The target is a YbjN domain-containing protein from Haliscomenobacter.

Target sequence: MENTQNPSHPADVQYNKVVEMVHCYAESVGLDRHTVYNAEKLYWTWTKGSATIQIVIHKLNYDNGTRRDFIRIFAPIMDVPATNQLLGFYRRLLELNDEKFGIKFTLLPNANKVWATFERDIKGIDFNELSTFISDFEHWADTMDDQLKGQFPNLN

Starting minibinder: ESREAKNKRLSQKIIDGTVDDDEYFEFLVSVLKDYSDEDVEKILEKIKDKELKEKLTKFWKNVRKIRERARKSKKGGGKKQ

Predicted structure:
Amino acid sequence: MENTQNPSHPADVQYNKVVEMVHCYAESVGLDRHTVYNAEKLYWTWTKGSATIQIVIHKLNYDNGTRRDFIRIFAPIMDVPATNQLLGFYRRLLELNDEKFGIKFTLLPNANKVWATFERDIKGIDFNELSTFISDFEHWADTMDDQLKGQFPNLN
Amino acid sequence: ESREAKNKRLSQKIIDGTVDDDEYFEFLVSVLKDYSDEDVEKILEKIKDKELKEKLTKFWKNVRKIRERARKSKKGGGKKQ
Repeated sequence: MENTQNPSHPADVQYNKVVEMVHCYAESVGLDRHTVYNAEKLYWTWTKGSATIQIVIHKLNYDNGTRRDFIRIFAPIMDVPATNQLLGFYRRLLELNDEKFGIKFTLLPNANKVWATFERDIKGIDFNELSTFISDFEHWADTMDDQLKGQFPNLN
Repeated sequence: ESREAKNKRLSQKIIDGTVDDDEYFEFLVSVLKDYSDEDVEKILEKIKDKELKEKLTKFWKNVRKIRERARKSKKGGGKKQ
């Protein structure tokens, strides 16, 4: 009798390796994988200084039968400030997007809040690459809220 | 197969240069979870394949760097305003 179970998609090999690599990164920085990973919703969250880091791996299926999986790292940075210099604030975010590699600043839908994001195809990624862009993202997410808040404080 | 037996088998295959890609990945995971610094460095010294040795040495340097940064951040972390 032939086994009728559907085989795993070939991309699941790399997907599962990247999941384990994120777990290993978290453990390398002293976090507990069971605390930071939500196995039902398939995401990680933890803090680095002032930043709350969130990581997810999106499985994207295309019409031609290919699958591309993307890791997304994101963190809320700050509320859009109550300032009379909003054009300058938005210009500064665009300048930071040019200056900083491995992070971009956005306004996500339905929120008046600045988010930092980073997205990458996971094909062929290894632990050194993964750890580098998580570590770099964490650094900028942690340091940029203070810098931006100092430059654009809320008006009373 | 016990975790200790798997680790011994994988480390010997690393030393001999006979790992496939999945075994290589399993070894990296085992290093991060199960090995002392001393034990990792002993294995690295024994690796016969020069390219594999360079790759794993680079990996290990990065792991130690990550762990050191995490340790310093906990001890010397400044207060956030």

Every structure and binding outcome here is a computed prediction, not a measurement.

Is K33R likely to strengthen binding?

Prediction: Yes, likely. Lys33, in the binder's second helix, sits near the target's like-charged Arg33. Arginine keeps that awkward neighbour but adds a salt bridge to target Glu27, probably helped by its longer reach. This design becomes the parent sequence, on which further changes are made.

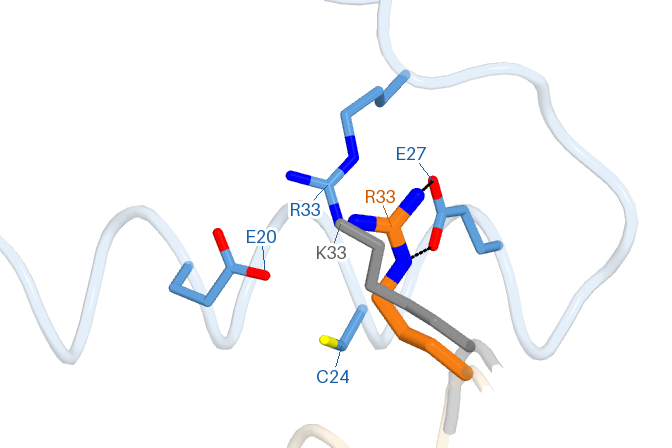
K33R beside target Glu20, Cys24, Glu27 and Arg33, with the old side chain gray, the new one orange and target residues blue. The close-ups each come from a single predicted structure, whose polar contacts are dashed; only those that persist from model to model count as bonds in the text.

If we introduced L32Q, should we expect the binder to improve?

Prediction: No, expect a steep decline. Leu32, also in helix 2, rests against target Cys24 and Phe127. With glutamine, the binder has no reliable placement, suggesting that a polar amide suits this greasy patch poorly. Leucine stays.

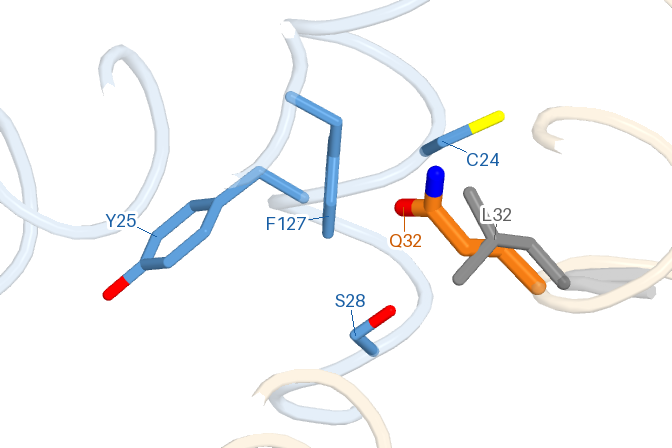
L32Q overlaid on the parent's pose, with target Cys24, Tyr25, Ser28 and Phe127.

Could A70G weaken the interaction with the target?

Prediction: Yes, it likely weakens it greatly. Ala70, in helix 4, touches target Val29, and the glycine design finds no convincing pose. Glycine removes the methyl group and frees the backbone, which may loosen the helix. Alanine is kept.

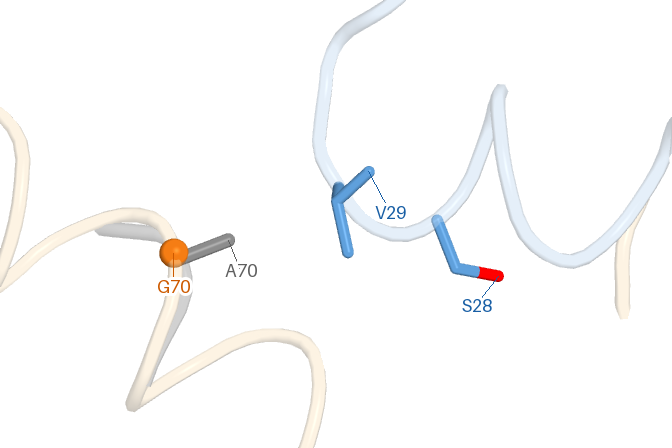
A70G overlaid on the parent's pose, near target Ser28 and Val29.

How does K42E look for binding?

Prediction: Promising, as binding improves. Position 42, in helix 3, makes no lasting contact with the target as either residue, but binder Val63 now meets target Phe127. The charge reversal may act indirectly, through how the binder's helices settle. K42E joins the parent sequence.

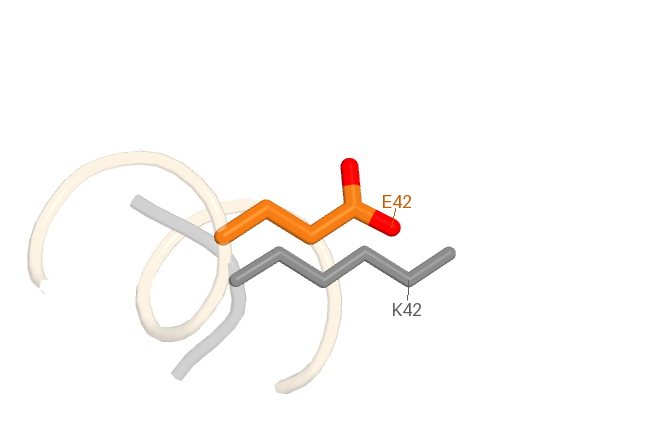
K42E, with no target residue close enough to draw.

True or false: the I47A variant would outperform the parent sequence in binding the target.

Prediction: False, it would underperform. Neither residue at this loop position holds on to the target. Yet binder Val63 loses target Phe127, and binder Ile66 loses both Ser28 and Phe127. The bulkier isoleucine may brace the fold that presents helix 4, and it stays.

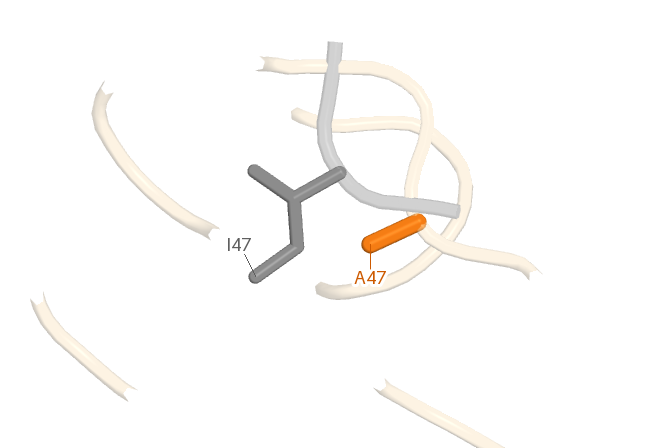
I47A, with no target residue within drawing range.

Statement: Q81E would impair recognition of the target. True?

Prediction: Not true; recognition stays about steady. The binder's last residue lies in a loop and has no stable target contact before or after, so the added charge presumably matters little. The change is not carried forward.

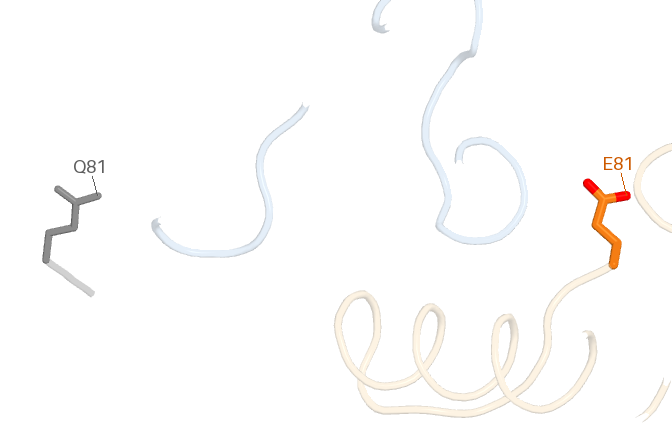
Q81E, with the parent overlaid on the new pose and no target residue nearby.

Are L32E, R33F and R67H together likely to strengthen binding?

Prediction: No, they probably weaken it severely. The binder no longer docks convincingly. Glutamate brings a charge to the spot against target Cys24 and Phe127, phenylalanine cannot form the salt bridge to target Glu27, and histidine replaces a helix 4 arginine that only grazes target Ser28. The blame cannot be divided, and all three are dropped.

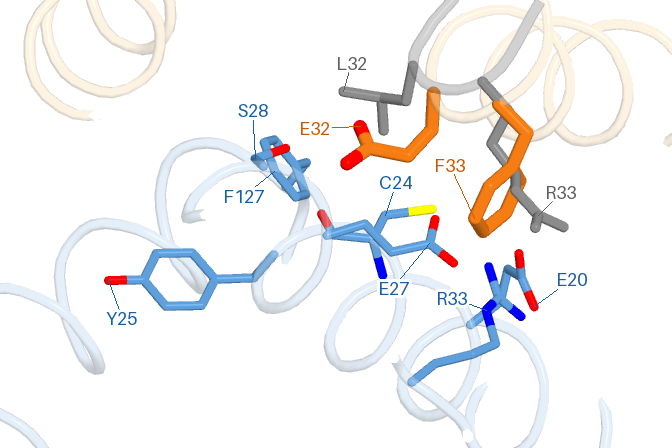
L32E and R33F overlaid on the parent's pose, with target residues including Cys24, Glu27, Arg33 and Phe127.

If we introduced F25W, should we expect the binder to improve?

Prediction: No, expect a large decline. Phe25, in helix 2, lies across target Lys17, Glu20 and Met21, whose side chains offer nonpolar stretches to a flat ring. Tryptophan is also aromatic, but leaves the pose uncertain, perhaps because its double ring is too large. Phenylalanine remains.

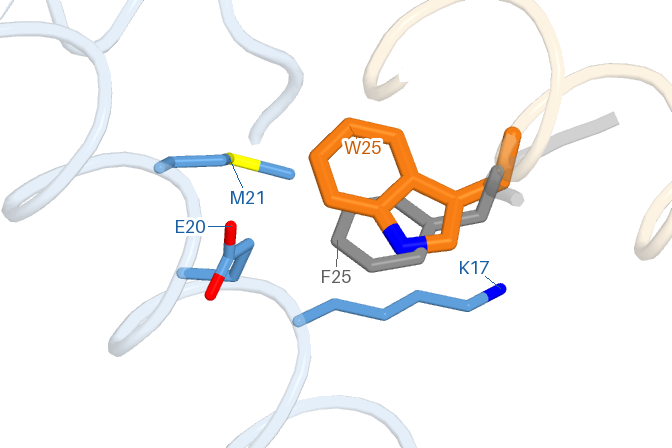
F25W beside target Lys17, Glu20 and Met21.

Could D22E, V29A and L32V together weaken the interaction with the target?

Prediction: Yes, they likely weaken it sharply. In the parent's helix 2, Asp22 pairs with target Lys17, Val29 leans on target Glu20, and Leu32 covers target Cys24 and Phe127. No dependable pose survives. Shrinking two nonpolar side chains could leave gaps, though no change is isolated here. The parent stands.

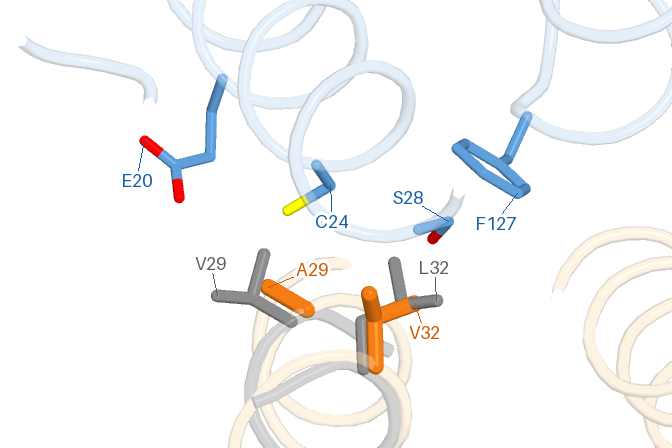
L32V and V29A overlaid on the parent's pose, with target Glu20, Cys24, Ser28 and Phe127.

How does the combination of D22E, E26A and Y35F look for binding?

Prediction: Very promising, as binding improves greatly. The contacts do not explain it. Glu22 does not hold the salt bridge that Asp22 made with target Lys17, and neither position 26 in helix 2 nor position 35 in the following loop steadily engages the target, before or after. All three enter the parent sequence, sharing the credit.

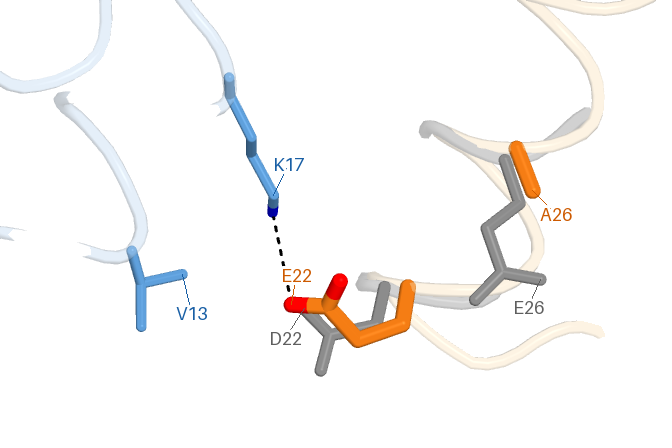
D22E and E26A near target Val13 and Lys17.

True or false: adding I47A to this updated parent sequence would make it bind the target better.

Prediction: False, it would again underperform. The loop position still has no lasting target contact with either side chain. A repeat decline in a different background fits a structural role for Ile47, which is retained.

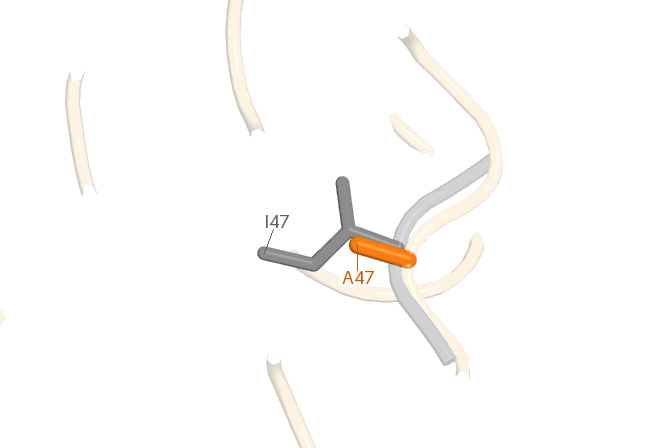
I47A in the updated parent, with no target residue close enough to show.

Statement: R33K, I66F and A70K together would impair recognition of the target. True?

Prediction: True, recognition would be badly impaired. The binder adopts a different pose. Its Arg33, which by now touches target Cys24 as well as Glu27, gives way to a lysine with no steady partner. Position 66 leaves target Tyr25, Ser28 and Phe127 for Gly30, Leu31 and Asp32, while position 70 leaves target Val29 and just brushes His34. The larger helix 4 residues may not fit the original site, but the effects are entangled. None is kept.

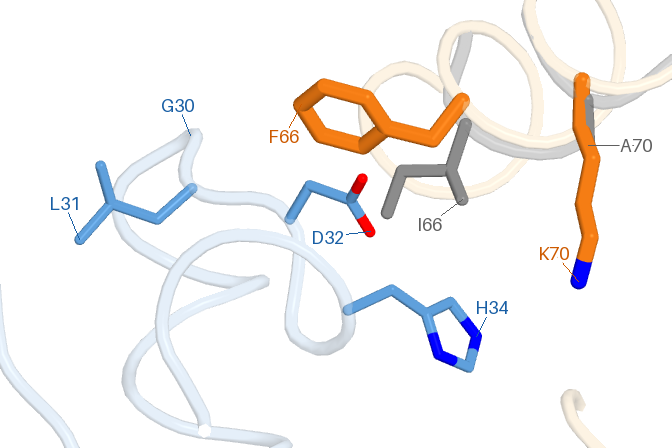
I66F and A70K near target Gly30, Leu31, Asp32 and His34, with the parent overlaid on the new pose.

Is L32F likely to strengthen binding?

Prediction: No, it probably weakens it greatly. Phenylalanine is nonpolar like the leucine it replaces against target Cys24 and Phe127, yet the binder cannot be placed with confidence. Taken with the glutamine result, this suggests that the site needs leucine's shape as well as its greasiness. Leu32 stays.

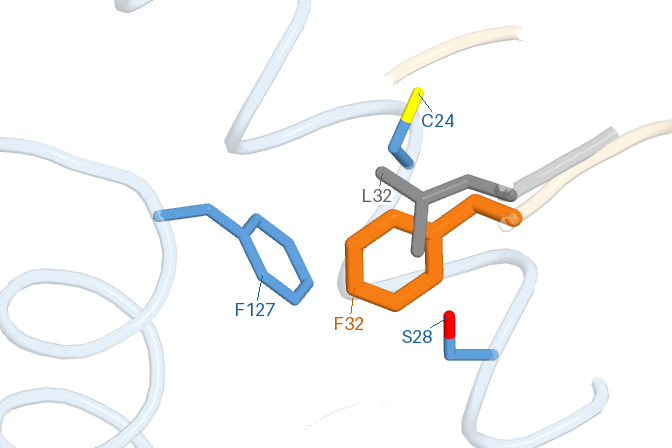
L32F overlaid on the parent's pose, with target Cys24, Ser28 and Phe127.

If we introduced F25R, should we expect the binder to improve?

Prediction: No, expect a major decline. Arginine could in principle pair with target Glu20, but it gives up the ring against target Met21 and brings positive charge near target Lys17. No clear pose emerges. Since tryptophan also fares badly, a close nonpolar fit seems to matter, and Phe25 is kept.

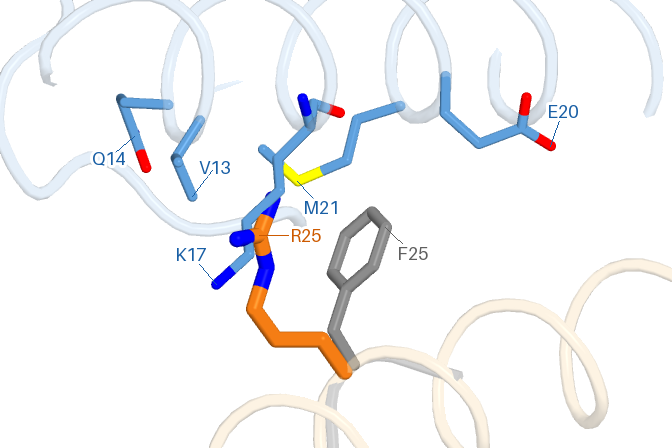
F25R overlaid on the parent's pose, with target residues including Lys17, Glu20 and Met21.

Could R69K weaken the interaction with the target?

Prediction: Yes, it likely weakens it a great deal. Arg69, in helix 4, hydrogen-bonds to target Ser135. Lysine preserves the charge but yields no trustworthy pose, so arginine's reach or its broad hydrogen-bonding head may be what counts. The parent is unchanged.

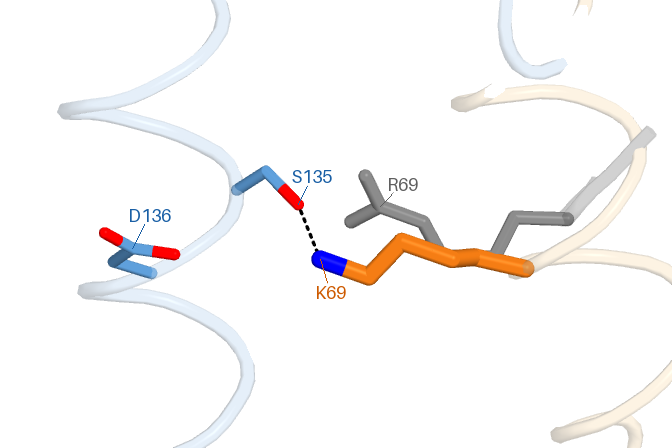
R69K beside target Ser135 and Asp136.

How does R33H look for binding?

Prediction: Very poor; binding deteriorates sharply. The binder's Arg33 lies along target Cys24 and bridges to Glu27. Histidine is shorter and mostly uncharged, so it probably cannot do both, and the docking becomes uncertain. Arginine stays.

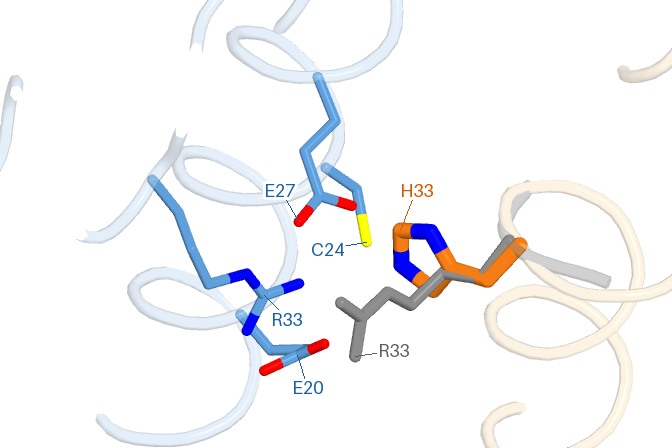
R33H overlaid on the parent's pose, with target Glu20, Cys24, Glu27 and Arg33.

True or false: the I66V variant would outperform the parent sequence in binding the target.

Prediction: False, it would fall far short. Ile66 nestles among target Tyr25, Ser28 and Phe127. Valine is only one carbon smaller, yet the pose becomes unreliable, which suggests that this spot must be filled precisely. Isoleucine remains.

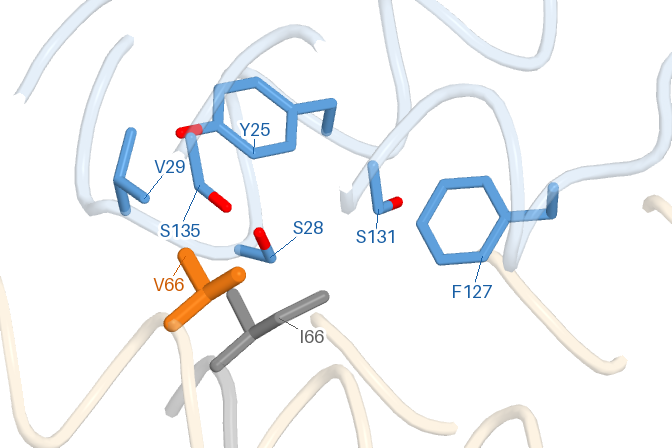
I66V among target residues including Tyr25, Ser28 and Phe127.

Statement: L28Q would impair recognition of the target. True?

Prediction: Not true; recognition would improve. Position 28, in the binder's helix 2, has no steady target contact as either residue. Elsewhere, binder Ile66 parts from target Tyr25 and binder Ala70 from target Val29, so the contacts do not account for the gain. L28Q joins the parent sequence.

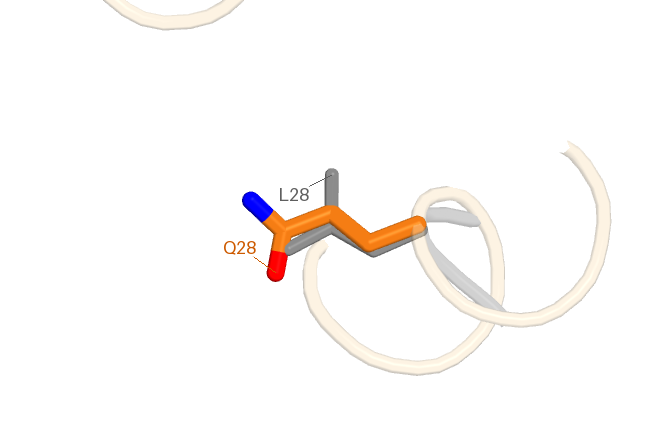
L28Q, with no target residue near enough to draw.

Are F25L, V63A and I66H together likely to strengthen binding?

Prediction: No, they probably weaken it severely. The design loses its ring against target Lys17, Glu20 and Met21, trims Val63 beside target Phe127, and puts a polar ring where Ile66 meets target Ser28 and Phe127. It has no credible pose. Any of these could contribute, and all are discarded.

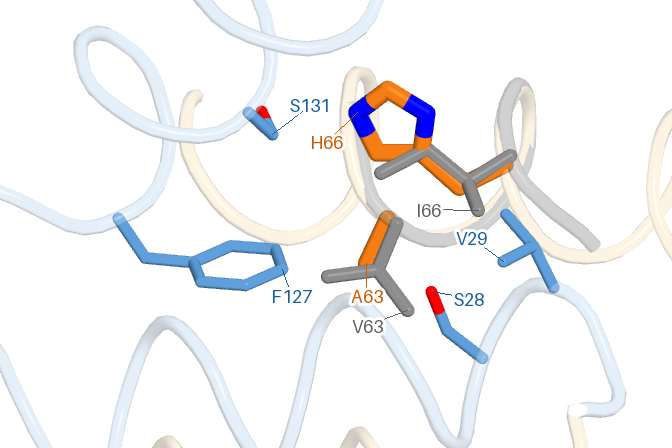
I66H and V63A overlaid on the parent's pose, with target Ser28, Val29, Phe127 and Ser131.

The best design overall carries D22E, E26A, L28Q, K33R, Y35F and K42E. It is predicted to bind far better than the start, with a confidently modelled interface.

Final sequence: ESREAKNKRLSQKIIDGTVDDEEYFAFQVSVLRDFSDEDVEEILEKIKDKELKEKLTKFWKNVRKIRERARKSKKGGGKKQ

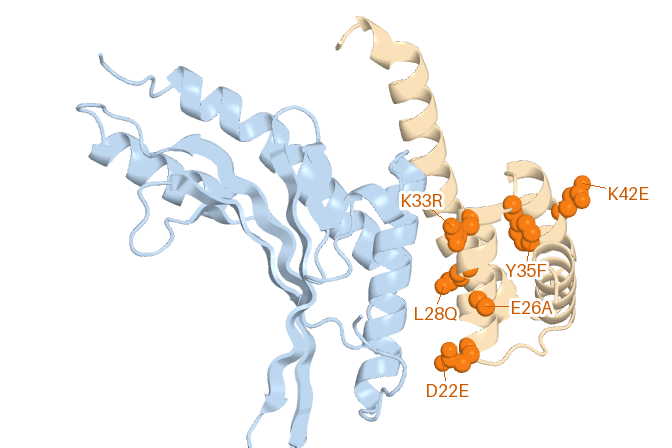
The final complex, with the target pale blue, the binder pale orange and side chains that differ from the start as orange spheres.

What does this target want from a binder? The predictions favor closely fitted nonpolar side chains on helices 2 and 4. The binder's Phe25 covers target Lys17, Glu20 and Met21, its Val29 meets Glu20 and Cys24, and its Leu32 spans Cys24 and Phe127. Binder Phe59, Val63 and Ile66 also gather around target Phe127, with Ile66 reaching Ser28.

Around this core, they favor a long, positive arginine at binder position 33 to pair with target Glu27. In the final model, binder Glu22 does form a salt bridge with target Lys17, binder Asn62 hydrogen-bonds to target Asn128 and Ser131, and binder Lys58 joins Asn128 through a backbone hydrogen bond. Ile47, Arg69 and Ala70 appear worth keeping, although none steadily contacts the target in that model.

The predictions argue against polar or charged residues at binder positions 25 and 32, against glycine at 70, and even against conservative size changes such as F25W, L32F and I66V. They favor preserving that fit while exploring positions outside it, where most of the retained changes lie.